User: The target is the DUF3135 domain-containing protein from Mesorhizobium sp. YM1C-6-2.

Target sequence: MNNERTSKREAFVAATGRFPNFELSIRRLLETDENFRDICEELAEAEYALSAVETMPDALRGVRRAEWQELIDRLVCEVEAAIRSDPSAGMRLE

Starting minibinder: PPSREERETIAVELILDVAMFLINYRRFVRRRRRAARSGDGSPERRAALALDKPEAVRFFRRALRLLIQVYRLANQ

Co-folded model of the target and the binder:
Amino acid sequence: MNNERTSKREAFVAATGRFPNFELSIRRLLETDENFRDICEELAEAEYALSAVETMPDALRGVRRAEWQELIDRLVCEVEAAIRSDPSAGMRLE
Amino acid sequence: PPSREERETIAVELILDVAMFLINYRRFVRRRRRAARSGDGSPERRAALALDKPEAVRFFRRALRLLIQVYRLANQ
């Protein structure tokens, strides 16, 4: 398995984990939109980083967790905005 | 000299700070590209090109922490 397929799989898993009802839209956007691919890769990276925060000293762990969660929330908003601006997205599935 | 556990903690903090810095830089570049594609020189477009104030503060604080961590590692 090459690095490009691994990055696409991690991006796909991150995006569909947050928006499971939009799987087809996410697949299409990952193939056709480089910015969308970058956002989803960043989301996957940030979620992994949040899991690593557990290795930090107790005094710092809460502050660092909050900072990473805020970044994740912003990235999730970017993913959602991209899905909603795609005319063929599943916006009607609310 | 710092213990093994202390060195490992510094390394994790450095890796996490670099990761957050790079993600925020990529987000900043995306905002600049989006504003440039709108082609409008309005004050609204110029505001969209700037980092918002809390984000700018976090960005520069991270850069300072990276410098401090490099200094600490160099003085081991």
């Amino acid at each position: 398995m090459n690095n490009e397929r691994t990055s696409k799989r991690e991006a796909f898993v991150a995006a569909t984990g947050r928006f499971p009802n939009f799987e087809l839209s996410i697949r299409r956007l990952l193939e056709t939109d480089e910015n969308f691919r970058d956002i989803c890769e960043e989301l996957a990276e940030a979620e992994y980083a949040l899991s690593a925060v557990e290795t930090m000293p107790d005094a710092l762990r809460g502050v660092r967790r909050a900072e990473w969660q805020e970044l994740i929330d912003r990235l999730v908003c970017e993913v959602e905005a991209a899905i909603r601006s795609d005319p063929s997205a599943g916006m009607r599935l609310e | 000299p710092p213990s093994r556990e202390e060195r490992e903690t510094i390394a994790v903090e450095l890796i996490l700070d670099v990761a957050m810095f790079l993600i925020n830089y990529r987000r900043f570049v995306r905002r600049r590209r989006r504003a440039a594609r709108s082609g409008d020189g309005s004050p609204e477009r110029r505001a969209a090109l700037a980092l918002d104030k809390p984000e700018a503060v976090r960005f520069f604080r991270r850069a300072l922490r990276l410098l401090i961590q490099v200094y600490r590692l160099a003085n081991q």

Reply: Every structure and outcome here is a computed prediction, untested by experiment.

User: Does mutating the binder's Thr9 to Val, Ile23 to Tyr, Arg26 to Asn and Arg27 to Leu weaken binding?

Reply: Yes, it is predicted to, severely, and no reliable pose emerges. In the starting binder's first helix, Ile23 nestles against target Trp68, Leu71 and Leu75, while Arg26 and Arg27 pair with target glutamates. Tyrosine may crowd that site as the salt bridges disappear. The starting design remains the running best.

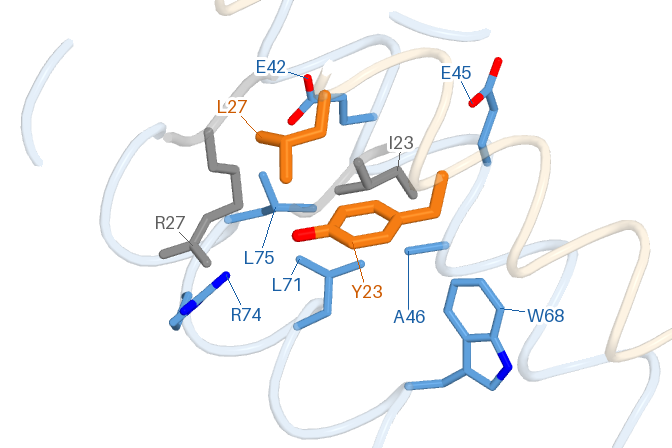
Ile23 to Tyr and Arg27 to Leu near target Trp68, Leu71 and Leu75, with old side chains gray, new ones orange and target residues blue. The close-ups each come from a single predicted structure, whose polar contacts are dashed; only those that persist from model to model count as bonds in the text.

User: Is the interaction likely to be reinforced by Val12 to Thr, Glu13 to Ile and Arg30 to His?

Reply: No, it is likely left as is. Ile13 extends its packing from target Met56 to Pro57 and Leu60, but His30 gives up salt bridges to target Glu42 and Glu78. These may cancel, and nothing is kept.

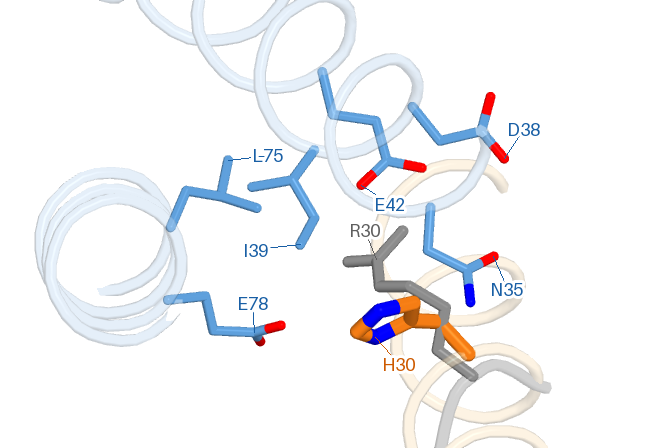
Arg30 to His near target Asn35, Glu42 and Glu78.

User: Briefly: Glu13 to Lys, Ile23 to Asn, Arg33 to Leu and Arg62 to His, and binding?

Reply: Greatly impaired in the prediction, with no dependable pose. Binder Arg33 and Arg62 have no stable contacts to lose, so the likelier cause is polar asparagine in Ile23's greasy site, though Lys13 may contribute.

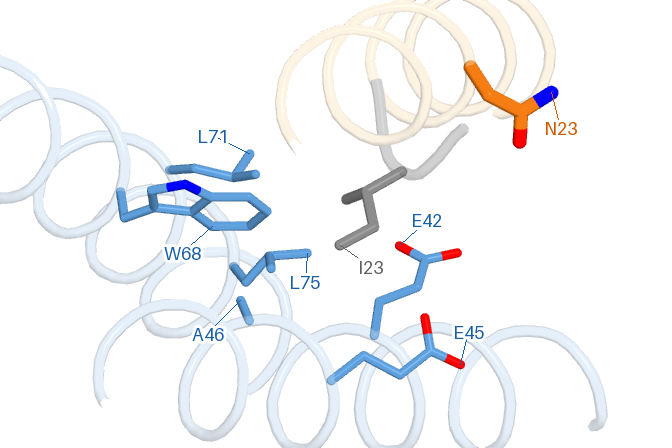
Ile23 to Asn, overlaid on the earlier pose, near target Trp68, Leu71 and Leu75.

User: Where does the variant with Ala19 to Glu, Arg30 to Gln and Glu55 to Trp stand against the running best?

Reply: Behind it in predicted binding, and the pose shifts. Glu19 brings negative charge close to target Glu45, which is probably repulsive. Gln30 loses the salt bridges to target Glu42 and Glu78, and Trp55 loses the one to target Arg74.

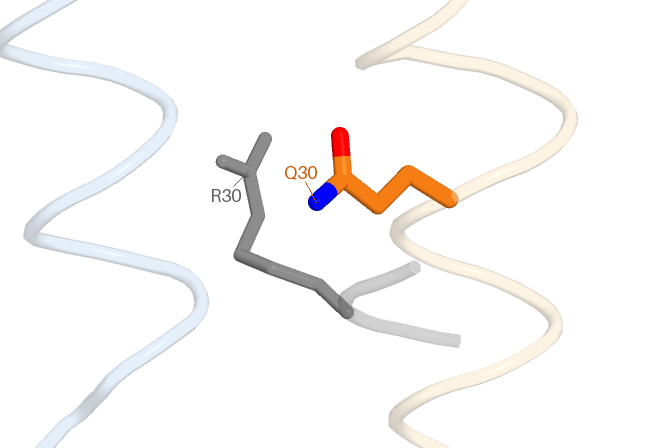
Arg30 to Gln, with the old binder overlaid on the new pose and no target residue near enough to draw.

User: Up, down or flat: how do Thr9 to Val, Val12 to Leu, Glu13 to Asp and Met20 to Phe affect binding?

Reply: Up, by prediction, making this the running best. Phe20 keeps methionine's contacts with target Glu67 and Trp68 and adds Leu71, plausibly because a broad ring covers more of this hydrophobic patch. Asp13 gains a salt bridge to target Arg64, Val9 stays against target Pro57, and Leu12 only grazes the surface. No mutation can be credited alone.

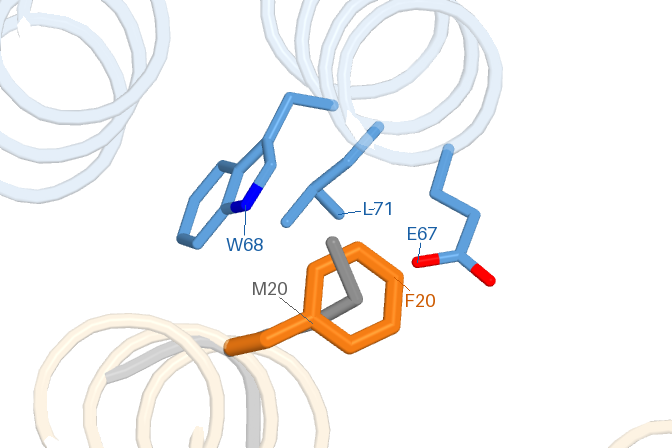
Met20 to Phe beside target Glu67, Trp68 and Leu71.

User: Do Pro2 to Leu, Glu8 to Ala and Arg27 to Met weaken binding?

Reply: No, predicted binding looks unaffected. Binder positions 2 and 8 make no lasting contact. Met27 still lies against target Leu71 and Leu75, shedding both a salt bridge to target Glu78 and a like-charge approach to target Arg74, perhaps an even trade. The running best stands.

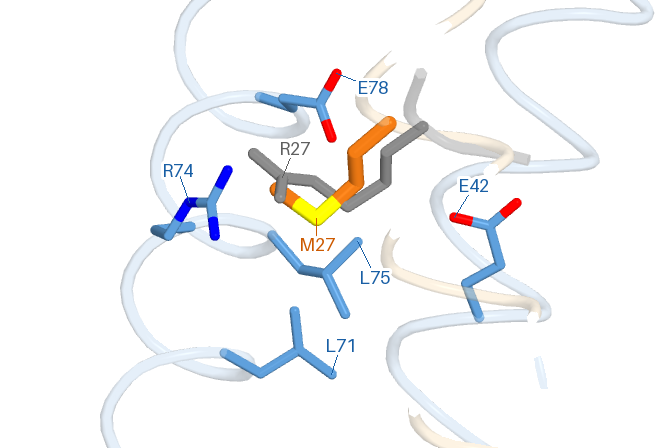
Arg27 to Met among target Leu71, Arg74, Leu75 and Glu78.

User: Is the interaction likely to be reinforced by Val9 to Ser, Asp13 to Asn, Asp17 to Glu and Ala19 to Pro?

Reply: No, it is likely undermined. Ser9 loses the packing on target Pro57. Asn13 only hydrogen-bonds to target Arg64, although Glu17 takes over the salt bridge. Pro19 still touches target Trp68, but proline lacks a backbone amide hydrogen and may distort the first helix.

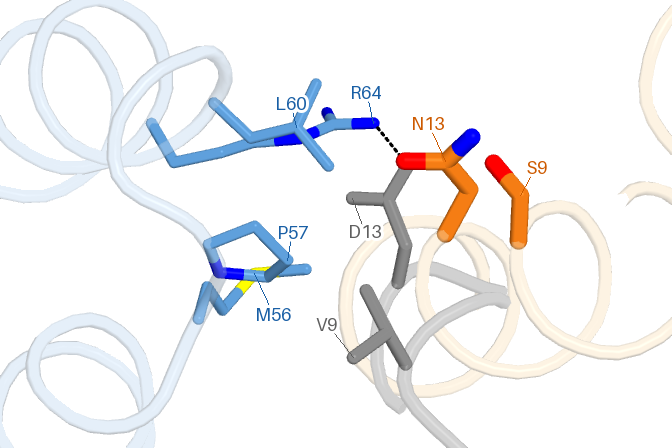
Asp13 to Asn and Val9 to Ser near target Met56, Pro57 and Arg64.

User: Briefly: Val9 to Ala, Leu16 to Arg, Arg30 to Lys and Glu55 to Met, and binding?

Reply: Badly impaired, the modelling suggests, leaving no trustworthy pose. Binder Leu16 normally rests on target Ala49 and Val53. Forcing a long, charged side chain onto that nonpolar surface is a plausible cause, though the other mutations may share the blame.

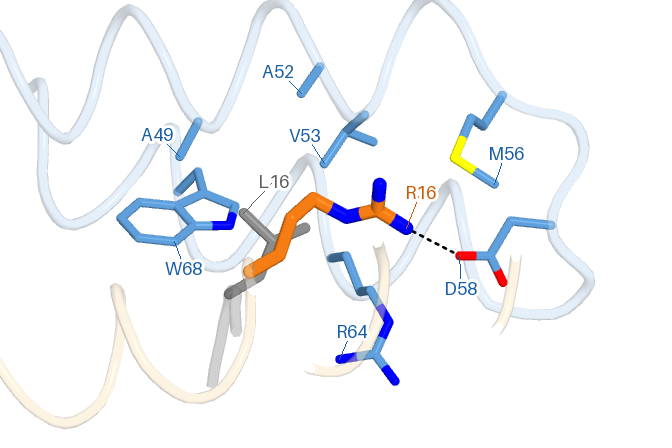
Leu16 to Arg near target Ala49, Val53 and Trp68.

User: Where does the variant with Arg27 to Met, Arg62 to Met and Tyr71 to Thr stand against the running best?

Reply: Level with it in predicted binding, so it is not kept. Met27 lies on target Arg74 and Leu75. In the third helix, Met62 drops both an attraction to target Glu67 and a repulsion from target Arg64, which may balance. Binder position 71 has no stable contact either way.

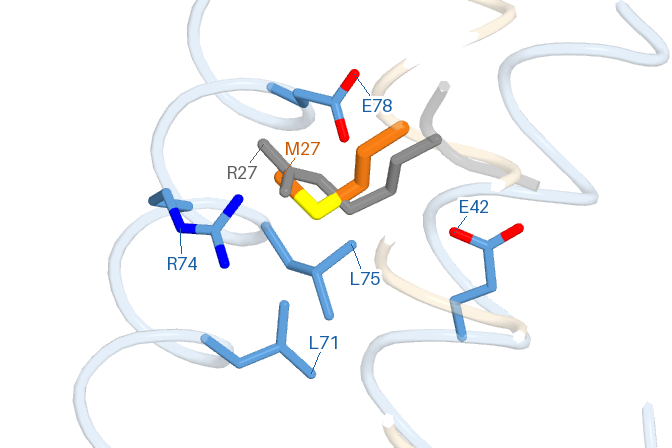
Arg27 to Met beside target Arg74 and Leu75.

User: Up, down or flat: how do Val9 to Ile, Arg27 to Met and Arg45 to Val affect binding?

Reply: Up in the prediction, and this becomes the running best. Ile9 stays on target Pro57, Met27 packs against target Arg74, Leu75 and Glu78, and binder position 45 remains off the interface. Binder Asp17 gains a salt bridge to target Arg64 and Asn24 a hydrogen bond to target Arg74, while Arg26 loses its salt bridges. Met27 and that hydrogen bond also appear in level variants, so the contacts do not fully explain the gain.

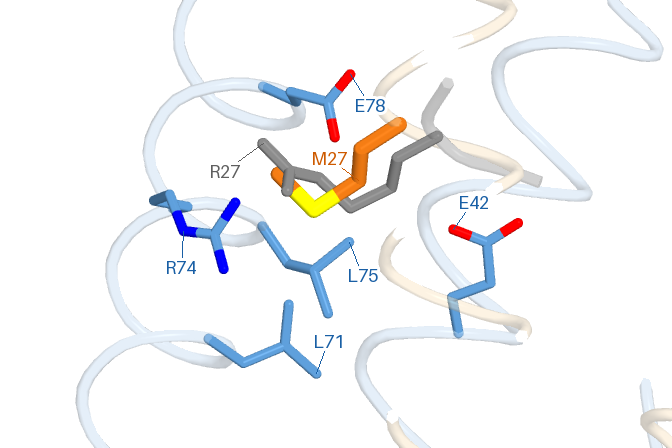
Arg27 to Met against target Arg74, Leu75 and Glu78.

User: Do Ala19 to Ile, Arg26 to His and Arg61 to Lys weaken binding?

Reply: Yes, they are expected to. In the running best, the third helix faces an acidic stretch, with Arg61 bridging target Glu41, Glu42 and Glu45. Lys61 pairs instead with target Glu34 and Asp38, which binder Arg58 lets go, so charge alone may not suffice. Ile19 still touches target Trp68, and His26 hydrogen-bonds to target Glu42.

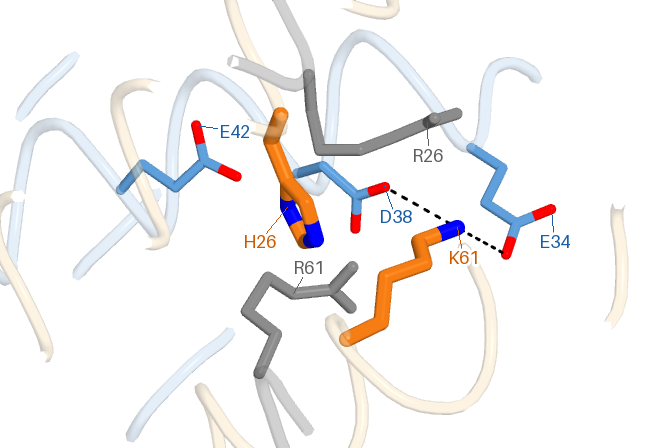
Arg61 to Lys and Arg26 to His near target Glu34, Asp38 and Glu42, with the old binder overlaid on the new pose.

User: Is the interaction likely to be reinforced by Phe20 to Met, Met27 to Arg, Arg58 to Tyr and Arg61 to Gly?

Reply: No, it is likely undermined. Met20 loses target Leu71, and Arg27 regains its salt bridge to target Glu78 along with its unfavorable approach to Arg74. Tyr58 and Gly61 abandon the acidic stretch, and renewed salt bridges from binder Arg26 apparently cannot compensate.

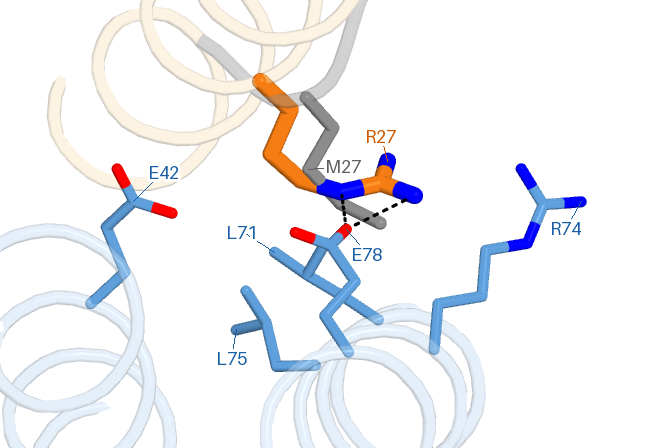
Met27 to Arg near target Arg74, Leu75 and Glu78.

User: Briefly: Ala19 to Glu, Phe20 to Tyr and Ile23 to Ser, and binding?

Reply: Heavily impaired by prediction, with no credible pose. All these binder positions touch target Trp68 in the running best. Adding charge and hydroxyl groups while shrinking Ile23 probably spoils the hydrophobic center of the interface.

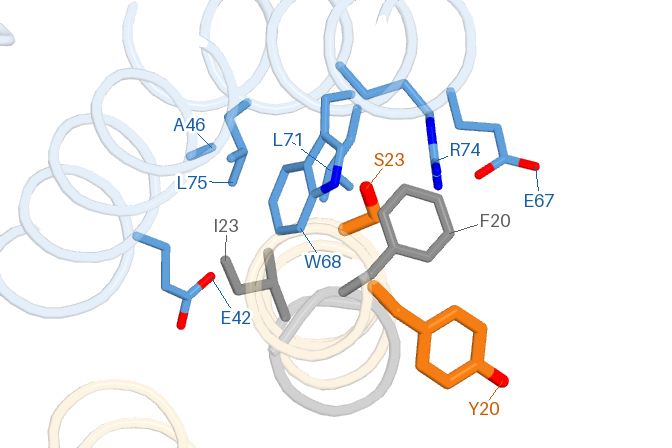
Phe20 to Tyr and Ile23 to Ser, overlaid on the earlier pose, near target Trp68, Leu71 and Leu75.

User: Where does the variant with Asn24 to Trp, Arg61 to Leu, Arg62 to Lys and Gln69 to Asn stand against the running best?

Reply: Behind it in predicted binding. Trp24 only brushes target Arg74, where asparagine makes a hydrogen bond. Leu61 and Lys62 lose the salt bridges around target Glu41, and the shorter Asn69 no longer reaches target Tyr48. Any of these losses could matter.

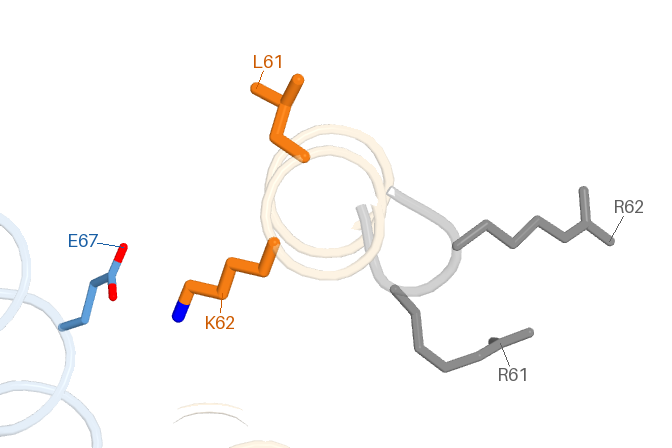
Arg61 to Leu and Arg62 to Lys near target Glu67, with the old binder overlaid on the new pose.

User: Up, down or flat: how do Ala19 to Tyr, Phe20 to His, Arg61 to His and Ile68 to Phe affect binding?

Reply: Sharply down in the prediction. His61 offers just a hydrogen bond to target Glu45 in place of arginine's salt bridges, and the more polar His20 loses target Glu67. Tyr19 still meets target Trp68, and Phe68 adds target Ala52 to Tyr48, so the contacts only partly explain a drop this large.

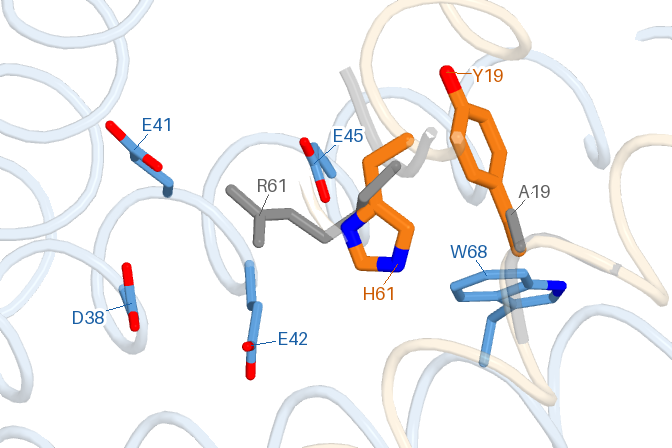
Arg61 to His and Ala19 to Tyr near target Glu42, Glu45 and Trp68.

User: Do Asp13 to Arg, Arg62 to Lys, Arg65 to Tyr and Ile68 to Leu weaken binding?

Reply: No, predicted binding looks unaffected, and the running best stays. Arg13 finds a salt bridge with target Asp58, though it sits near positive Arg64. Lys62 keeps the bridge to target Glu41, Tyr65 hydrogen-bonds to target Glu10 in place of a salt bridge, and Leu68 stays on target Tyr48. Each seems to supply a workable substitute.

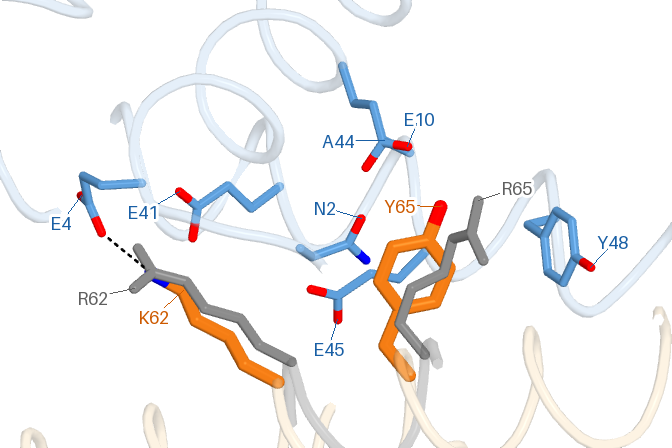
Arg65 to Tyr and Arg62 to Lys near target Glu10, Glu41 and Tyr48.

User: Is the interaction likely to be reinforced by Leu12 to Phe, Arg58 to Ala and Arg65 to Glu?

Reply: No, it is likely undermined. Phe12 settles against target Ala52 and Met56, but Ala58 loses the salt bridges to target Glu34 and Asp38, and Glu65 loses target Glu10, Glu45 and Tyr48. Stripping positive charge from this face probably outweighs the added packing.

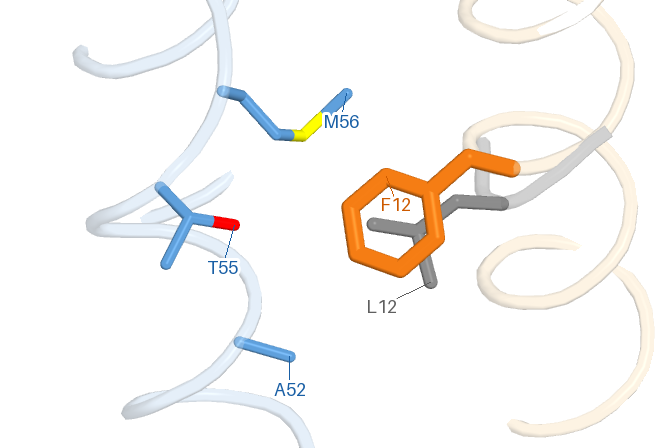
Leu12 to Phe beside target Ala52, Thr55 and Met56.

User: Which design is best overall, and what does this target want from a binder?

Reply: The best carries Thr9 to Ile, Val12 to Leu, Glu13 to Asp, Met20 to Phe, Arg27 to Met and Arg45 to Val. It has a confidently modelled interface and is predicted to bind far better than the starting design.

Final sequence: PPSREEREIIALDLILDVAFFLINYRMFVRRRRRAARSGDGSPEVRAALALDKPEAVRFFRRALRLLIQVYRLANQ

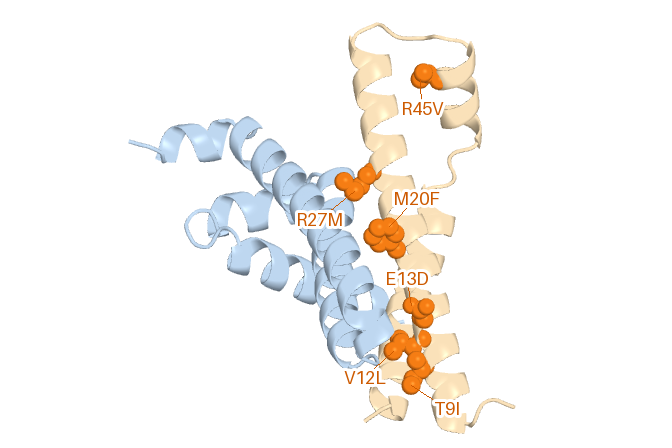
The whole final complex, with the target pale blue, the binder pale orange and side chains that differ from the start as orange spheres.

Because mutations come in groups, the lessons for single positions are inferences. The predictions favor a hydrophobic first-helix face, with binder Leu16, Phe20 and Ile23 covering target Ala49, Trp68, Leu71 and Leu75, and a small Ala19 alongside. At the edges, they favor Ile9 on target Pro57, Asp13 and Asp17 by target Arg64, and Asn24 and Met27 by target Arg74, although positions 13 and 27 tolerate alternatives.

The target's acidic stretch from Glu34 to Glu45 appears to want arginines, especially at binder positions 58 and 61, supported by Arg30. Target Tyr48 offers further packing for binder positions 65, 68 and 69. The predictions argue against polar or bulky replacements for Ile23, charge at position 16, acid or proline at 19, and removing the arginines that face the acidic stretch.